Interviewer: The starting design is a nanobody against a nuclear transport factor 2 family protein from Pseudomonadota.

Nanobody: EVQLVESGGGLVQAGGSLRLSCVASGIKIRAFMIAWYRQPPGNERDWVATIFFGAIDYADSVKGRFTVSRDNAKNTLYLQMNSLEPEDTATYYCWDETNKIWGQGTLVTVSS

Target: MYRRSLLAPLLLALAFTLSACGKADPQAQLEAAVQKLQDNLEAKDTSAVIDQLDAGFQAQDGLDRDWARKTMTLMFLRYASVKVIAVTRKSSIDPTAPQSGLTQAQVLVTGAQGLIPERAEPYSVKLEWRYVSDDWKLTRLSWD

Modelled complex:
């Protein structure tokens, strides 16, 4: 017997009871959707990123899913690698509208030649999400 | 409906400086891949620099001498050209890579 913690059985039992509910916590699902978006961007997988966008997706200034597709296509053709560095990233669910999620982040994006520390200022990014059919879809993107 | 209008070209002595402007309409330049190209007399257009979401890349021939900047409130892209050489003589163009739109160009002449 090489594990002597008397608290380990209690913590395992608590974990089992939480898992018995059968569904992932909506907050955890939102965090996973945000991480999936970052992973798909870094994989340069245009189709996978577009699949995370709601059919009515809009970015600021009237930009839409077509702009997003064209922009990613150009970025992925131009750069051999893409890294998204989230200096900060926080997601929350609206307590009065539990199908509405928000992600606020400060991000830096680098290519194969490395832009960091060449950029003085991260981008402030705001993502709005909607929970539909057991999945979080991105409905709105804005940045400064 | 996208238009790019360059200005600021002119005659300058070797070693001098010049600032070019590219004013955009129909798009917000912060969301598009925008580039500077130049066409020397009798030659093809050569890439100079590109800006995309704050990522800036330069042709080797202009690194350290040329600087791209952007004013989002004025929807304007700038090319600051320092230490100009006669080889920099060209018509300078702004290019929207996303929509495949050229500006009209502005002529820069660098004399010896």
């Amino acid at each position: 017997m090489y594990r002597r913690s008397l608290l380990a059985p209690l913590l395992l039992a608590l974990a089992f009871t939480l898992s018995a509910c059968g569904k992932a916590d909506p907050q955890a699902q939102l965090e996973a959707a945000v991480q999936k978006l970052q992973d798909n961007l870094e994989a340069k997988d245009t189709s996978a990123v577009i699949d995370q966008l709601d059919a009515g997706f809009q970015a600021q200034d009237g930009l839409d899913r077509d702009w997003a597709r064209k922009t990613m296509t150009l970025m992925f053709l131009r750069y051999a690698s893409v890294k998204v560095i989230a200096v900060t990233r926080k997601s929350s669910i609206d307590p009065t509208a539990p199908q509405s999620g928000l992600t606020q982040a400060q991000v830096l994006v680098t290519g194969a030649q490395g832009l960091i520390p060449e950029r003085a200022e991260p981008y402030s990014v705001k993502l709005e999400w909607r929970y539909v059919s057991d999945d979080w879809k991105l409905t709105r993107l804005s940045w400064d | 409906e996208v238009q790019l209008v360059e200005s600021g070209g002119g005659l300058v002595q070797a070693g001098g400086s010049l600032r070019l402007s590219c004013v955009a309409s129909g798009i917000k330049i912060r969301a598009f891949m925008i580039a500077w190209y130049r066409q020397p007399p009798g030659n093809e257009r050569d890439w100079v620099a590109t800006i995309f979401f704050g990522a800036i890349d330069y042709a080797d021939s202009v690194k350290g001498r040329f600087t791209v900047s952007r004013d989002n409130a004025k929807n304007t892209l700038y090319l600051q050209m320092n230490s100009l050489e006669p080889e920099d003589t060209a018509t300078y163009y702004c290019w929207d890579e996303t929509n495949k739109i050229w500006g009209q160009g502005t002529l820069v002449t660098v004399s010896s």

How does it sit?

Designer: All structures and outcomes here come from computation, not measurement. Numbering runs sequentially, without an antibody scheme. In CDR1, A31 and F32 lie against the target's helical W67. In CDR2, F53 touches target W67, T71 and W143, while T50 and D57 engage target R78. CDR3 rests on target L74.

Interviewer: What comes of R to G at position 30 with F to K at position 32?

Designer: The pair is predicted to diminish binding sharply. R30 forms a salt bridge with target D61, and F32 covers target L63 and W67. The variant has no reliable placement, so neither mutation can be singled out.

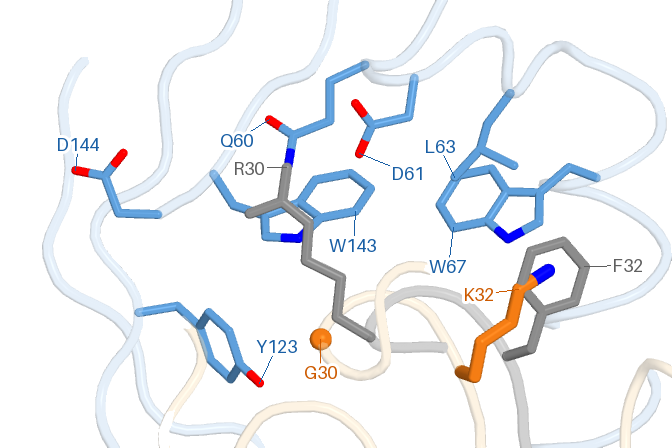
R to G at position 30 and F to K at position 32 near target D61, L63 and W67, with old side chains gray, new ones orange and target residues blue. In every panel, a dashed line is a polar contact in that particular model; only those that persist from model to model count as bonds in the text.

Interviewer: And G to Q at position 54 with E to L at position 97?

Designer: Predicted binding holds level. Q54 trades a backbone hydrogen bond to target Y123 for packing, while L97 only grazes target L74. The starting design remains the incumbent, our best so far.

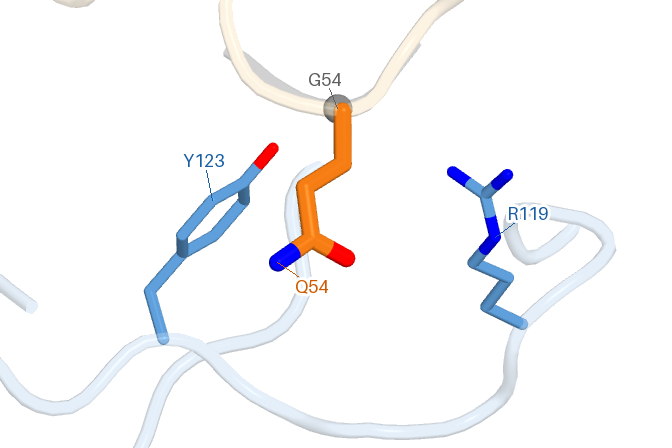
G to Q at position 54, near target R119 and Y123.

Interviewer: What about M to E at position 33?

Designer: That is predicted to diminish binding. M33 lies against target L74 and R78, and the variant finds no dependable pose. Despite the nearby positive charge, this spot may need nonpolar packing.

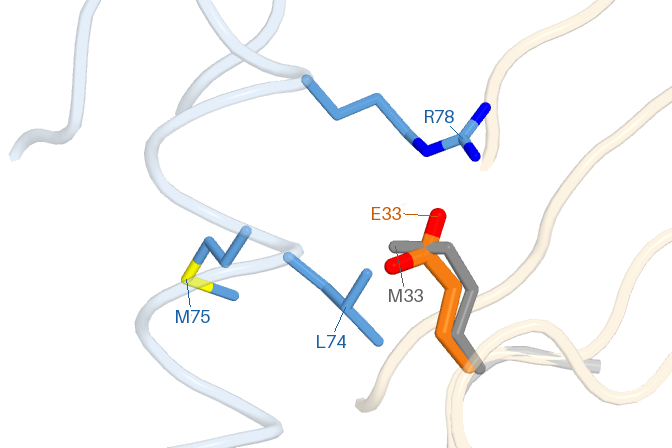
M to E at position 33, near target L74, M75 and R78.

Interviewer: K to V at position 28?

Designer: Modelled binding barely moves, so K28 stays. Either side chain touches target D61, suggesting that lysine's charge adds little.

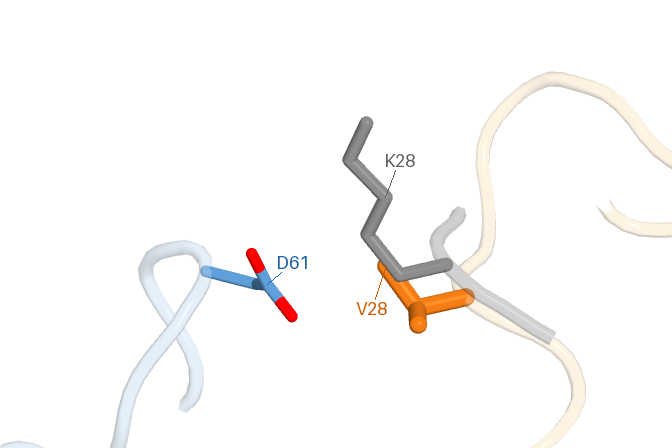
K to V at position 28, beside target D61.

Interviewer: How about A to E at position 31 with F to I at position 53?

Designer: Together they are expected to diminish binding. The nanobody shifts, and both positions leave target W67. E31 hydrogen-bonds to target W143 and I53 meets target V109 and Y123, apparently without compensating.

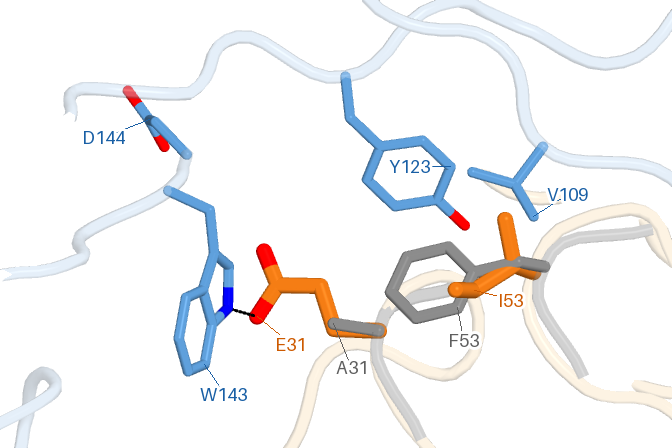
A to E at position 31 and F to I at position 53 near target V109, Y123 and W143, with the old binder overlaid on the new pose.

Interviewer: F to Y at position 52 with D to Y at position 57?

Designer: Predicted binding diminishes greatly, with no trustworthy pose. F52 touches target T71 and M75, while D57 bonds to target R78 and Y79. Losing the R78 salt bridge could matter, but this step doesn't isolate it.

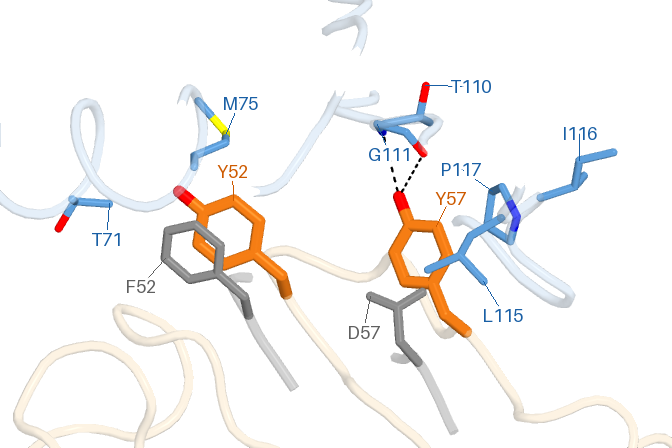
F to Y at position 52 and D to Y at position 57, with target T71, M75 and P117.

Interviewer: F to I at position 52 with G to N at position 54?

Designer: This step is predicted to boost binding greatly and becomes the incumbent. I52 keeps target M75 and exchanges T71 for Y79. N54 packs against target V109 and Y123, where glycine offered a backbone hydrogen bond. The loop may fit better between helix and strands, though the mutations share the credit.

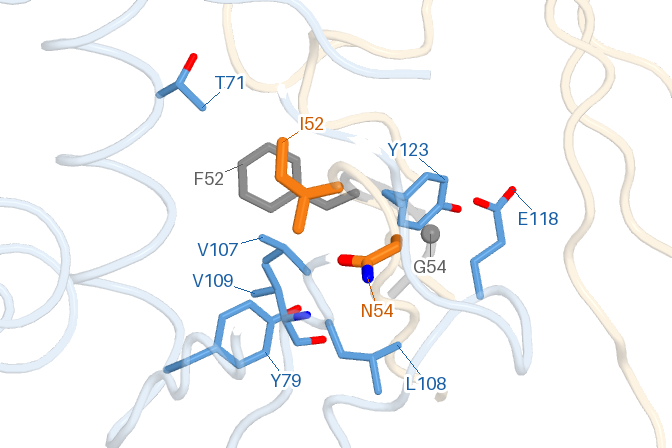
F to I at position 52 and G to N at position 54, near target Y79, V109 and Y123.

Interviewer: From there, F to L at position 32?

Designer: It is predicted to diminish binding steeply. F32 reaches target L63 and W67, whereas leucine holds no lasting contact, probably lacking the ring's reach and flat face.

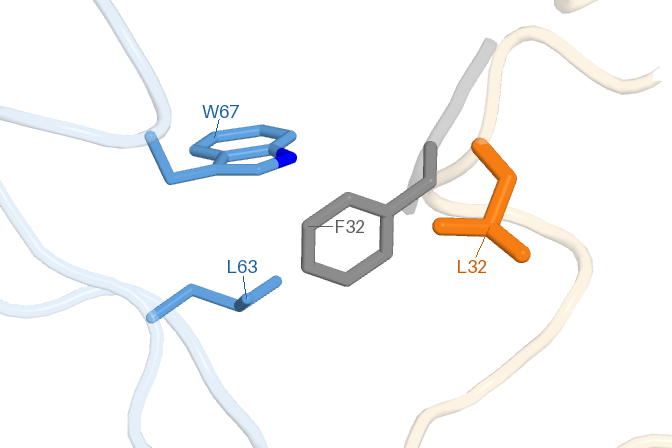
F to L at position 32, beside target L63 and W67.

Interviewer: F to Y at position 53 with E to F at position 97?

Designer: Computed binding is much diminished. The incumbent's F53 meets target T71 and W143, and its E97 meets target L74. The variant cannot be placed with confidence.

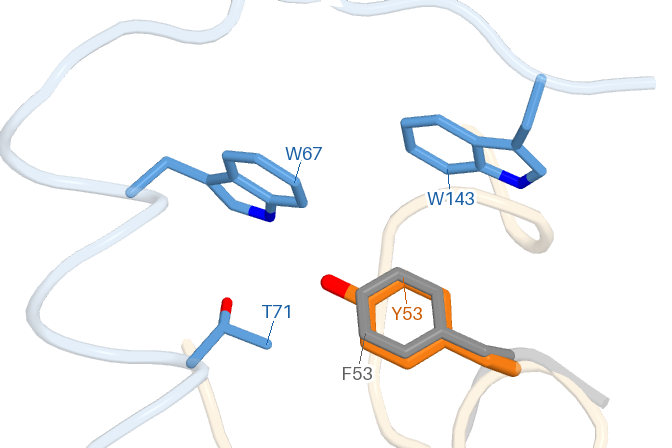
F to Y at position 53 near target W67, T71 and W143, with the variant overlaid on the earlier pose.

Interviewer: And F to Y at position 53 with Y to F at position 58?

Designer: Again predicted binding diminishes heavily, without a reliable pose. Binder Y58 has no stable target contact, so suspicion falls on the shared Y53, whose hydroxyl may suit this largely nonpolar patch poorly. Neither step tests it alone.

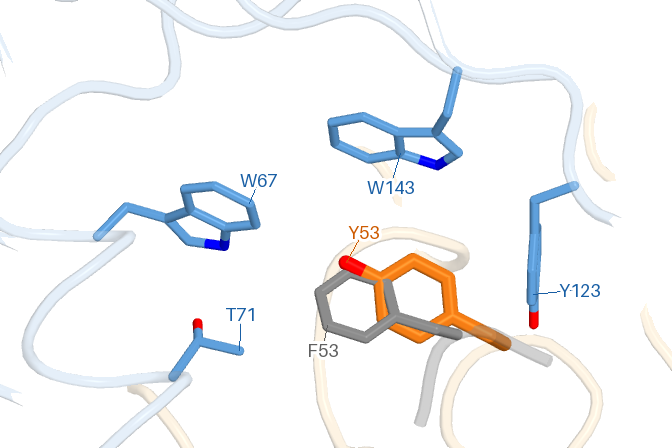
F to Y at position 53, among target W67, T71, Y123 and W143.

Interviewer: What does T to P at position 50 do?

Designer: It is expected to diminish binding severely. Proline still touches target R78 but cannot supply threonine's hydrogen bond, and binder A31 loses target W67. New backbone bonds from binder A55 apparently don't compensate.

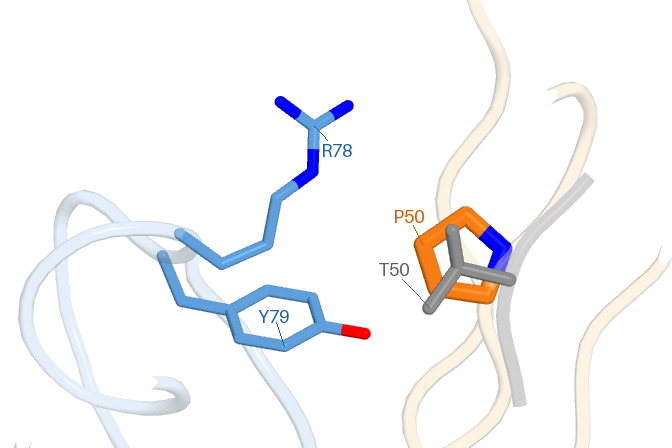
T to P at position 50, beside target R78 and Y79.

Interviewer: A to R at position 31 with I to H at position 51?

Designer: Modelled binding diminishes. R31 gains a salt bridge to target D61, but the nanobody shifts and positions 31 and 32 both lose target W67. Position 51 makes no consistent contact either way.

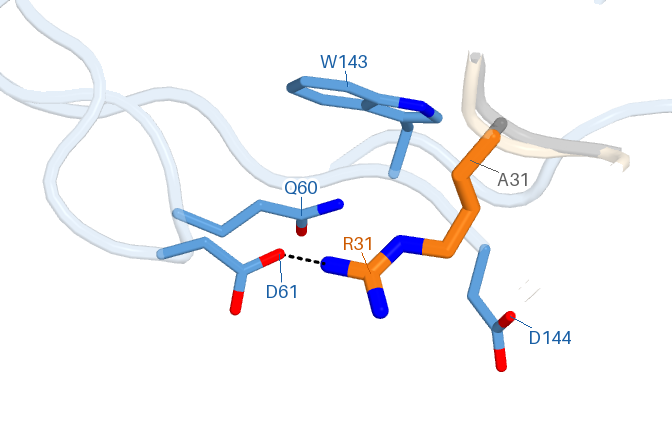
A to R at position 31 near target D61 and W143, with the old binder overlaid on the new pose.

Interviewer: I to P at position 56?

Designer: This is predicted to diminish binding drastically, leaving no credible pose. I56 only brushes target G114, L115 and E118, so contacts don't explain it. Proline may distort CDR2's backbone.

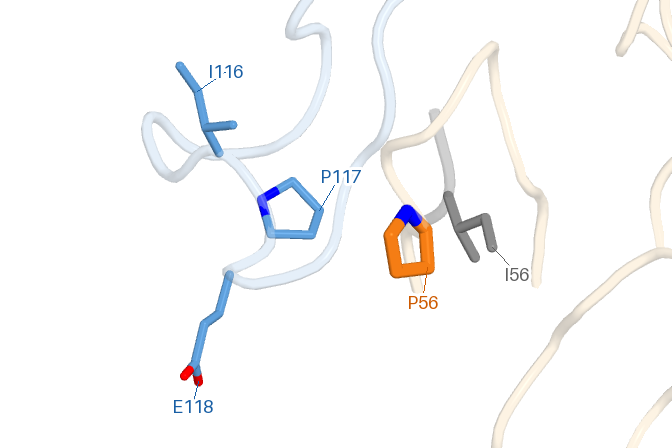
I to P at position 56, near target I116, P117 and E118.

Interviewer: R to S at position 30?

Designer: Predicted binding gets a boost, and S30 joins the incumbent. By now R30 merely leans on target W143. Serine hydrogen-bonds to it and adds packing and a backbone hydrogen bond with target Y123, perhaps because a small residue can approach closer.

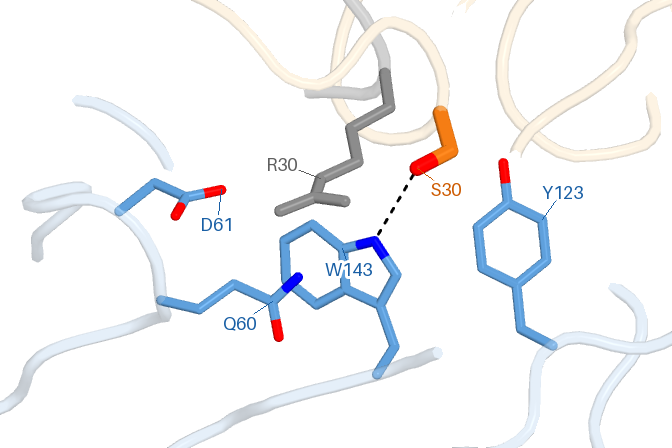
R to S at position 30, near target D61, Y123 and W143.

Interviewer: F to Y at position 32?

Designer: Expected binding is essentially unchanged, so F32 stays. Tyrosine loses target L63 but keeps W67, which suggests that an aromatic ring against W67 is what counts.

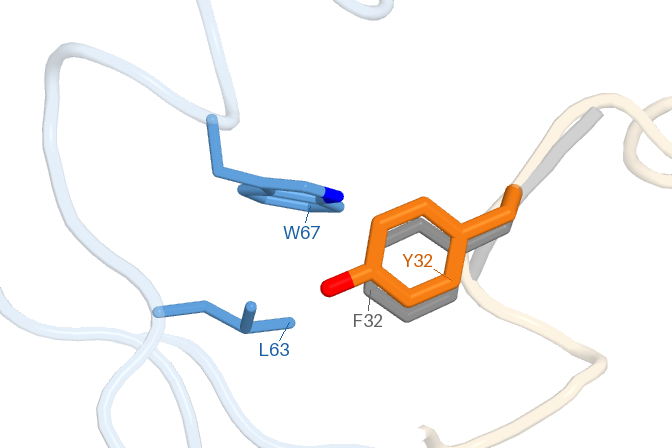
F to Y at position 32, beside target L63 and W67.

Interviewer: I to V at position 29 with T to L at position 98?

Designer: They are predicted to boost binding, and both carry forward. T98 touches target K70, while the larger leucine also reaches L74. That nonpolar contact is a plausible cause, though position 29, without a regular contact before or after, could act indirectly.

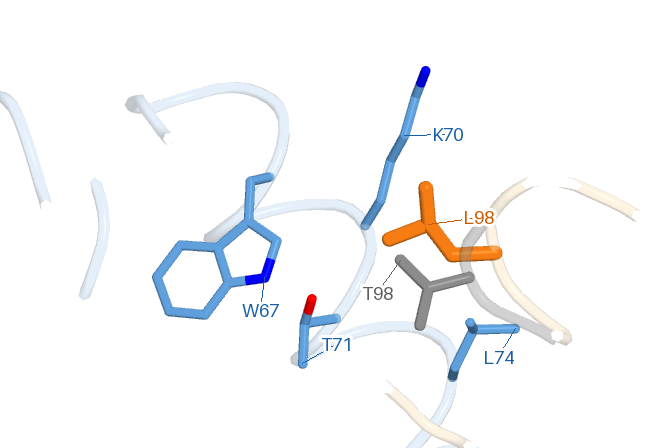
T to L at position 98, near target K70 and L74.

Interviewer: I to K at position 52 with F to A at position 53?

Designer: Computed binding diminishes sharply, and the pose becomes uncertain. I52 now only skims the target, but F53 contacts its T71, M75, V109 and Y123. Removing that ring and adding a neighboring charge could both hurt.

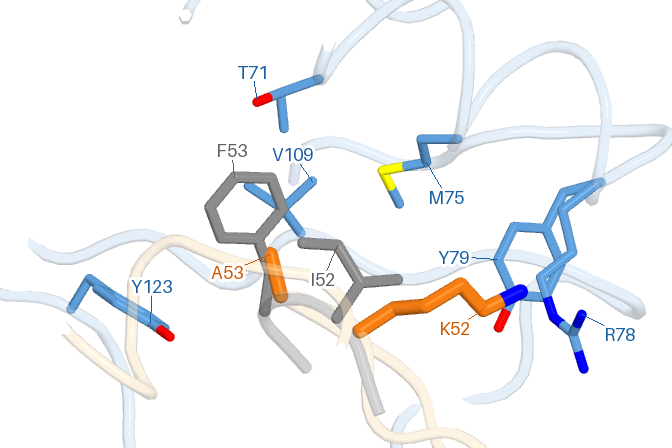
I to K at position 52 and F to A at position 53 near target T71, M75, V109 and Y123, with the variant overlaid on the earlier pose.

Interviewer: Which design comes out best?

Designer: The incumbent carrying V29, S30, I52, N54 and L98: EVQLVESGGGLVQAGGSLRLSCVASGIKVSAFMIAWYRQPPGNERDWVATIIFNAIDYADSVKGRFTVSRDNAKNTLYLQMNSLEPEDTATYYCWDELNKIWGQGTLVTVSS

Together these mutations are predicted to boost binding greatly over the start, with a confidently modelled interface.

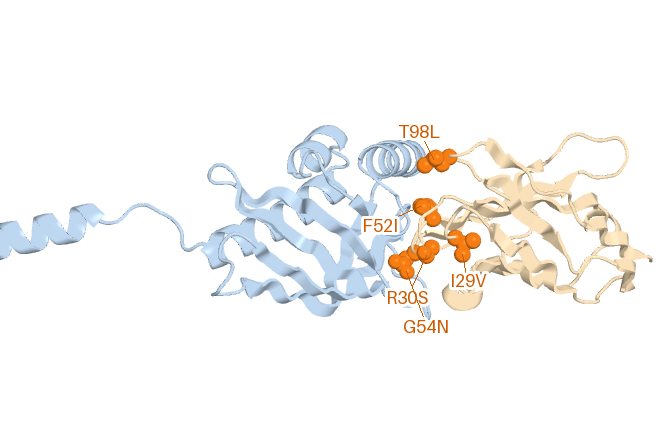
The whole final complex, target pale blue and binder pale orange, with side chains that differ from the start as orange spheres.

Interviewer: So what does this target want from a binder?

Designer: In CDR1, the predictions favor small, polar S30 by target Y123 and W143, small A31 and an aromatic residue at 32 against target W67, and nonpolar M33 by target L74 and R78.

In CDR2, they favor F53 bridging the target's helix and strands, with T50 hydrogen-bonding to target R78 and acidic D57 pairing with its charge. I52 is favored together with N54, whose hydrogen bonds reach the target backbone at V109 and E121. In CDR3, nonpolar L98, introduced alongside V29, covers target K70 and L74.

They disfavor proline at 50 or 56, leucine at 32 and glutamate at 33. Every step that replaces F53 or puts a large charged residue at 31 also diminishes predicted binding, although each includes a second mutation.